Interviewer: The target is perlucin-like protein isoform X1: MKPVLGFPRSGLKNDSILVTSASCPDGWVSHRSSCYWFTKDRFSFHDAENYCQGQHAFGHLVQVDDSTENSFIKDTLKAMHGAHRWMGLTDEKEEGTWVWVGSNTPTNFTDWFPGQPNSNTGEEDCVIFTNYNGYRWYDVSCNSNYEPICEMPSSGPVVG

The starting minibinder is: MSEEEIEERRNKRMVQILVNILKNYLIVYEQKGKEELAERIKEKLAEVKKISDYEEALEKLKEFLKELKLED

Designer: All structures here are computed, and each change in binding is a prediction model's assessment of the variant's interface, not a measurement.

Interviewer: What happens with I21Q in the binder's first helix and K66Y in its third?

Designer: This design is predicted to bind far worse, so the start remains the running best. Binder Ile21 originally sits against target Val29, Phe38 and Met80, and binder Lys66 against target His81. The variant cannot be placed reliably. A polar amide probably suits that greasy patch poorly, though either replacement could be responsible.

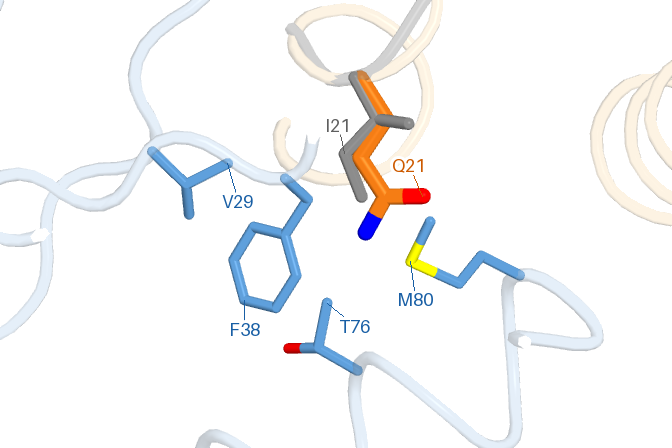
I21Q is overlaid on the earlier pose near target Val29, Phe38 and Met80, with the old side chain gray, the new one orange and target residues blue. Dashes in these pictures mark polar contacts in a single prediction; only those that persist from model to model count as bonds in the text.

Interviewer: How about M14L and L18E, both in the first helix?

Designer: Predicted binding is again much worse, with no dependable pose. In the running best, binder Met14 touches target Asp75 and Ala79, while binder Leu18 covers target Ala79 and Met80. Burying a charge on those nonpolar side chains is a likely cost, but M14L may contribute.

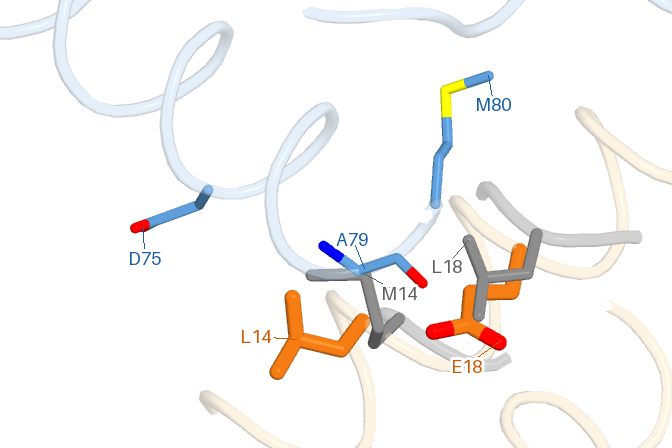
M14L and L18E are shown with target Asp75, Ala79 and Met80.

Interviewer: And I17F in the first helix, with K69Q in the third?

Designer: It is predicted to bind about as well, and neither is kept. Binder Phe17 retains isoleucine's contacts with target Val29 and Phe72 but loses Thr76, which binder Met14 picks up. At binder position 69, glutamine trades a hydrogen bond to the target's His81 backbone for bonds to its Lys40 and its Met80 backbone. The gains and losses may cancel.

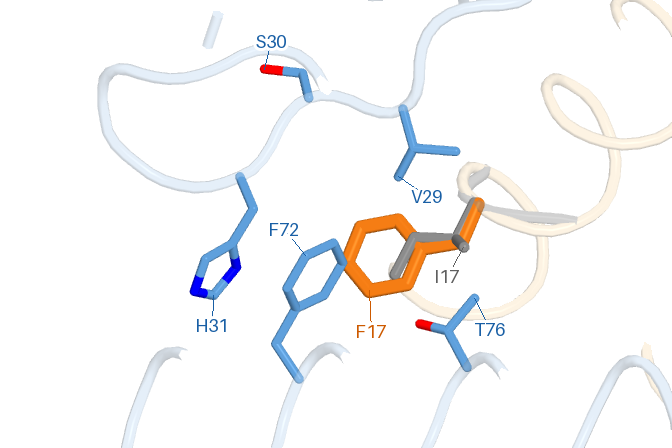
I17F appears near target Val29, Phe72 and Thr76, with the old binder overlaid on the new pose.

Interviewer: What do N20T in the first helix and K62Q in the third do?

Designer: They leave predicted binding essentially unchanged, so the start stays. Binder Thr20 gives up asparagine's hydrogen bond to the target's Gly27 backbone and lies along Gly27, Trp28 and Val29. Binder Gln62 bonds to the target's Ala79 backbone, whereas lysine touches Ala79 and bonds through its own backbone to target His81.

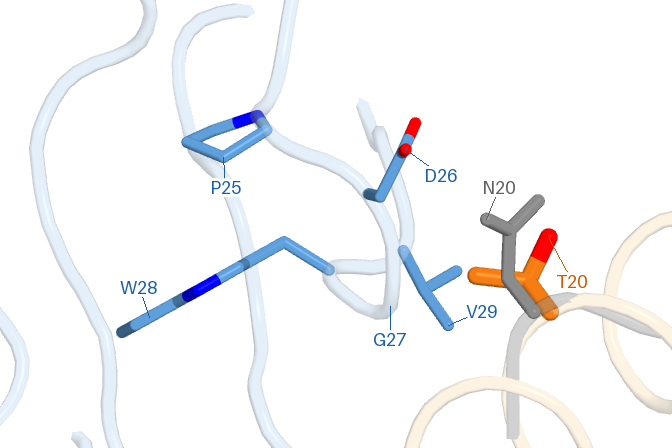
N20T is shown beside the target stretch from Pro25 to Val29.

Interviewer: What about K23A and Y25V in the first helix?

Designer: That design is predicted to bind far worse, and its pose changes. Binder Lys23 originally grazes target Asp26 and Gly27, and binder Tyr25 rests against target Lys40. Neither smaller residue holds a lasting contact. Losing the ring against the lysine may matter more, but the effects aren't separated.

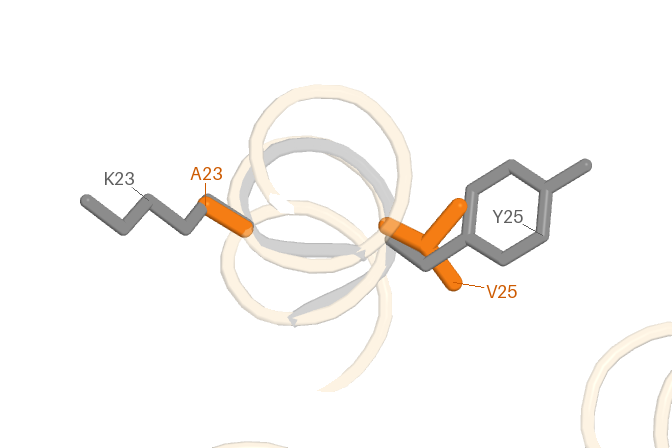
Y25V and K23A are shown with the old binder overlaid on the new pose and no target residue near enough to draw.

Interviewer: How does N24Q in the first helix fare with K69N?

Designer: The pair is predicted to bind better and becomes the running best. Binder Asn24 touches target Gly27 and Trp37 and hydrogen-bonds to the Phe38 backbone. Glutamine keeps all this and adds bonds to the target backbone at Gly27 and Tyr36, plausibly because its amide reaches farther. Binder residue 69 moves its bond from the backbone of target His81 to that of Met80. Either replacement could supply the gain.

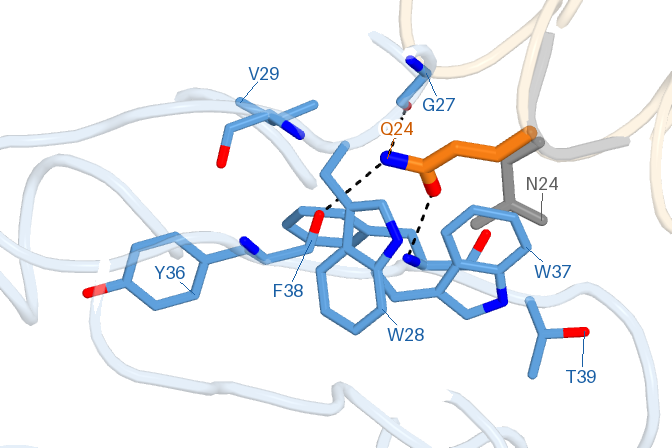
N24Q is shown among target Gly27, Tyr36, Trp37 and Phe38.

Interviewer: On that background, what about Q16E and V28E in the first helix?

Designer: This design is predicted to bind better still, so both are carried forward. Binder Val28 only brushes target Trp37, Thr39 and Asp41. Glutamate lies against target Trp37 and Thr39 and hydrogen-bonds to them, to Tyr51 and to the Lys40 backbone. Those donors suit a carboxylate and may outweigh repulsion from nearby target Asp41. Binder Gln24 loses its bond to target Tyr36 but settles against Phe38. Binder position 16 has no stable contact either way, making V28E the likelier cause, though it isn't isolated.

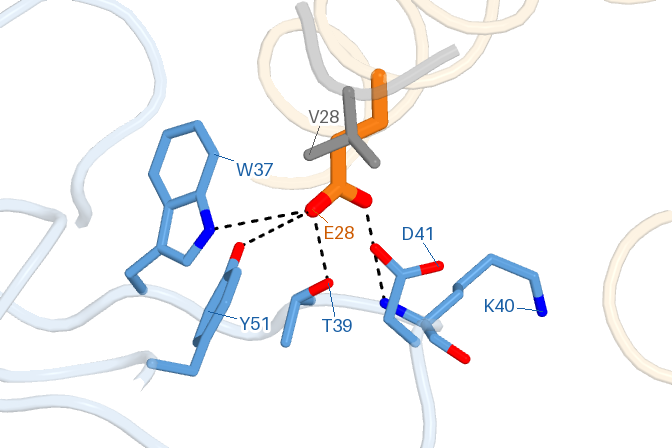
V28E is shown with target Trp37, Thr39, Lys40, Asp41 and Tyr51.

Interviewer: What does N11D in the first helix do alongside N20T?

Designer: Predicted binding stays about level, and neither is adopted. Binder position 11 has no regular partner before or after. Binder Thr20 fits more closely than asparagine against target Gly27, Trp28 and Val29. Meanwhile, target Trp37 loses its hydrogen bond with binder Glu28 and its contact with binder Ile27, which now meets target Asp26.

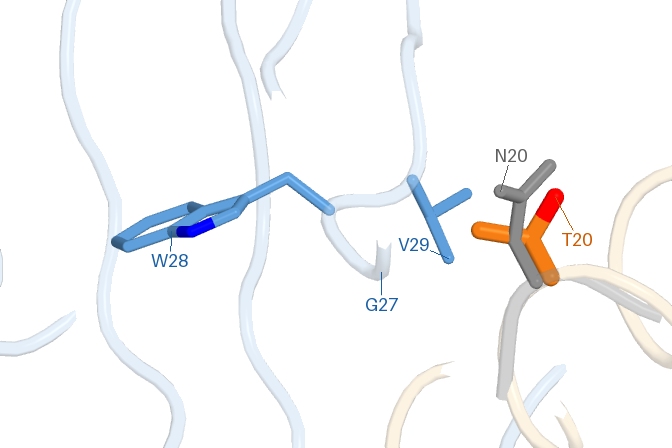
N20T is shown against target Gly27, Trp28 and Val29.

Interviewer: And K49D in the second helix with K62Q?

Designer: The design is predicted to bind much like the running best, which stands. Binder position 49 doesn't engage the target with either charge. At binder position 62, glutamine touches target Ala79 as lysine does, suggesting that the positive charge is dispensable.

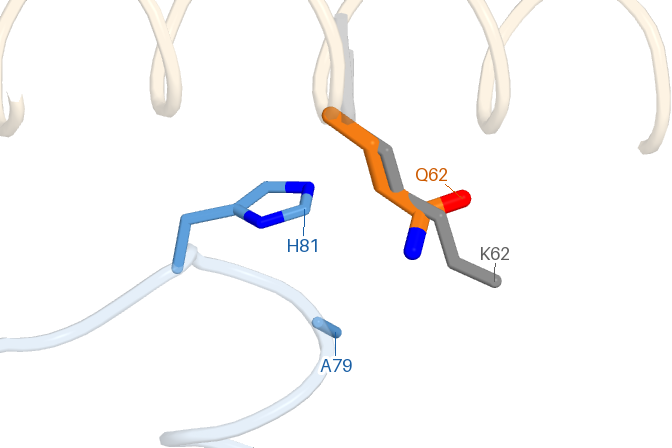
K62Q is shown near target Ala79 and His81.

Interviewer: What follows from I21R and Y29T in the first helix?

Designer: Far worse binding is predicted, in a different pose. Binder residue 21 leaves target Val29, Phe38 and Met80, and as arginine meets target Gln53 and the backbone of Ala57 and Gly59. Binder Thr29 lacks tyrosine's contact with target Lys40. As with I21Q, I infer that the hydrophobic patch disfavors a polar side chain, though the lost tyrosine may also count.

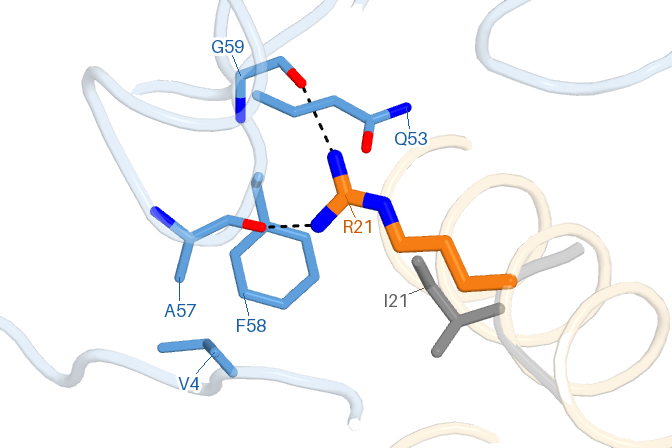
I21R appears near target Gln53, Ala57 and Gly59, with the old binder overlaid on the new pose.

Interviewer: How about L18D with Y25F?

Designer: It is predicted to bind much worse. Binder Asp18 only skims target Ala79, where leucine covers both Ala79 and Met80. Binder Met14 also loses target Asp75 and Ala79, and binder Ile17 loses target Thr76. Binder Phe25 still meets target Lys40 and adds Met80, so I mainly suspect the aspartate of loosening the hold on this target helix.

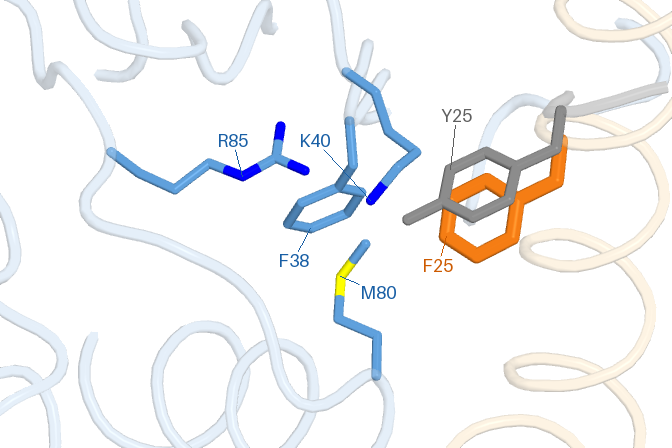
Y25F is shown with target Phe38, Lys40, Met80 and Arg85.

Interviewer: What do N20T and K62Q do on the current running best?

Designer: They make no appreciable difference to predicted binding and are left out. Binder Thr20 draws closer to target Gly27, Trp28 and Val29, and binder Gln62 stays on target Ala79. Binder Glu28 loses its bond to target Trp37, perhaps offsetting the closer fit.

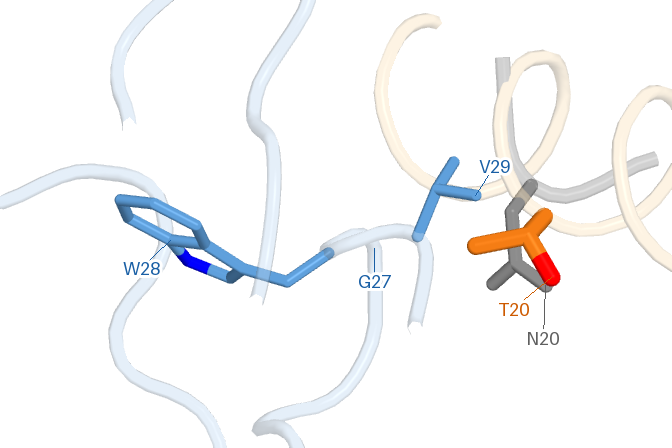
Target Gly27, Trp28 and Val29 are drawn around N20T.

Interviewer: And R13K in the first helix with L18I?

Designer: This one is predicted to bind worse. Binder Arg13 hydrogen-bonds to the target's Ser30 backbone, while the shorter lysine finds no lasting partner. Binder Ile18 loses target Met80 and hardly reaches Ala79. Isoleucine branches nearer the backbone than leucine, so shape may matter along with greasiness, but either replacement could explain the drop.

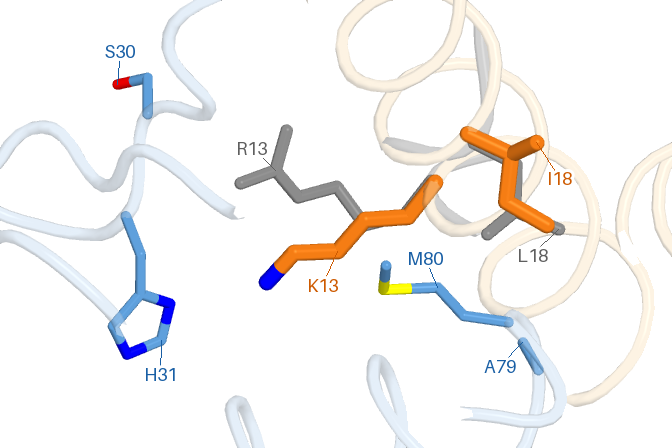
R13K and L18I are shown with target Ser30, His31, Ala79 and Met80.

Interviewer: What about N20T with L65F in the third helix?

Designer: The prediction is for similar binding, so the running best holds. Binder Phe65 touches target Met80 as leucine does, and binder Thr20 again lines target Gly27 to Val29. Binder Leu18 loses target Met80 and binder Ile27 loses target Trp37, with no evident net cost.

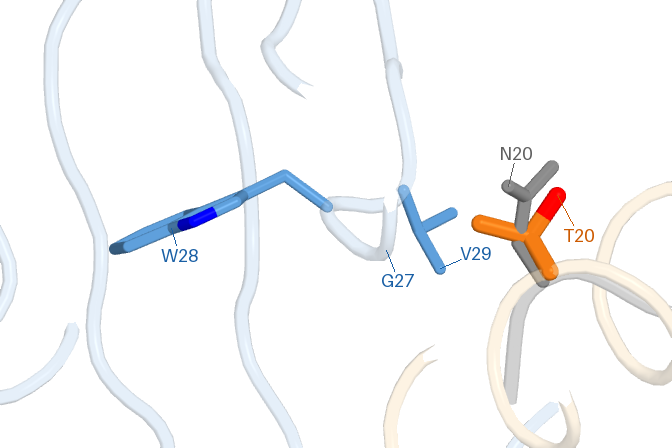
N20T appears alongside target Gly27, Trp28 and Val29.

Interviewer: How does E7Q in the first helix fare with K62Q?

Designer: Predicted binding hardly moves, and neither is retained. Binder position 7 makes no consistent contact as acid or amide, and binder Gln62 preserves the contact with target Ala79.

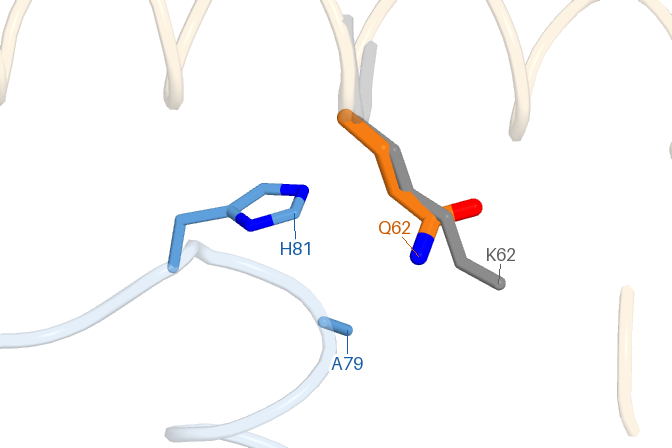
Target Ala79 and His81 are drawn beside K62Q.

Interviewer: And I21V with L65F?

Designer: The design is predicted to bind about equally well and doesn't displace the running best. Binder Val21 loses target Val29 but keeps Phe38 and Met80. Binder Phe65 stays on target Met80, while binder Leu18 comes off it. Unlike glutamine or arginine, valine is nonpolar, which may be why it is tolerated, at least alongside L65F.

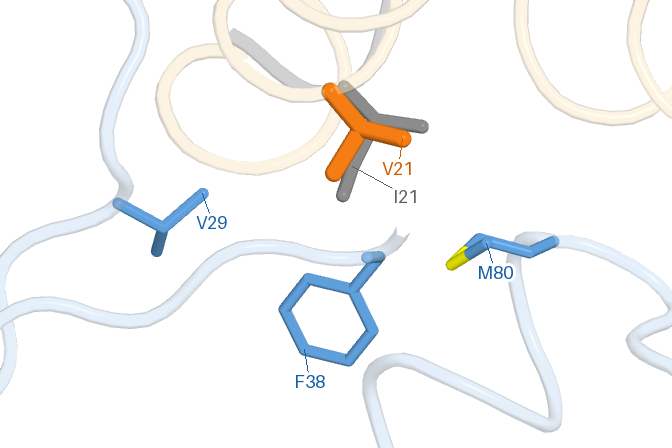
I21V is shown with target Val29, Phe38 and Met80.

Interviewer: What about Y54N with K62Q, both in the third helix?

Designer: It is predicted to bind about the same, so neither is kept. Binder position 54 has no persistent contact as tyrosine or asparagine, and binder Gln62 takes over lysine's place on target Ala79.

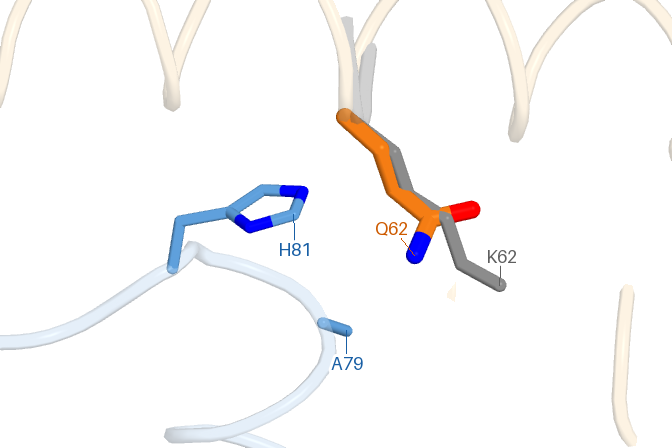
K62Q appears next to target Ala79 and His81.

Interviewer: Which design is best overall?

Designer: The one carrying Q16E, N24Q, V28E and K69N, which has a confidently modelled interface and is predicted to bind far better than the start: MSEEEIEERRNKRMVEILVNILKQYLIEYEQKGKEELAERIKEKLAEVKKISDYEEALEKLKEFLKELNLED

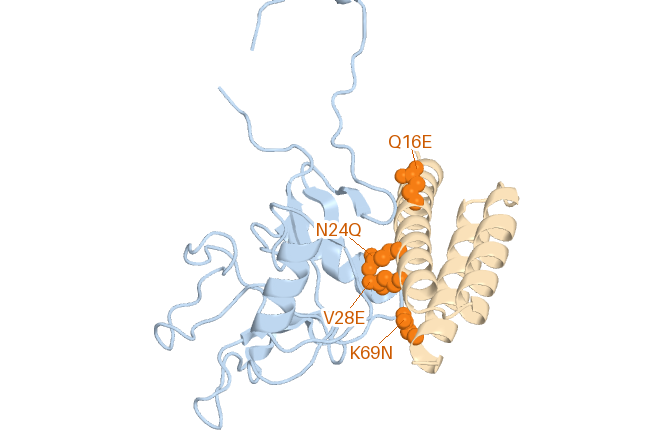
The final complex shows the target in pale blue and the binder in pale orange, with Q16E, N24Q, V28E and K69N as orange spheres.

Interviewer: What does this target want from a binder?

Designer: The predictions favor a nonpolar face on the first helix, with binder Met14, Ile17, Leu18 and Ile21 covering target Val29, Phe38, Phe72, Thr76, Ala79 and Met80. Binder Leu65 joins them from the third helix. Phenylalanine at binder position 17 or 65, or valine at 21, appears tolerable.

Beside that patch, they favor polar side chains with reach: binder Gln24 to the target's Phe38 backbone, binder Glu28 to target Trp37, Thr39 and Tyr51, and binder Arg13 to the target's Ser30 backbone. Target Lys40 is flanked by binder Tyr25 and Tyr29, with a hydrogen bond from binder Asn69 and a salt bridge from binder Asp72. Binder Lys32 pairs with target Asp41.

On the binder, the predictions argue against acids or isoleucine at 18, glutamine or arginine at 21, lysine at 13, and small residues in place of the rings at 25 and 29. The replacements at 7, 11, 20, 49, 54 and 62 seem to matter little. Because every replacement comes paired with another, each of these preferences is an inference.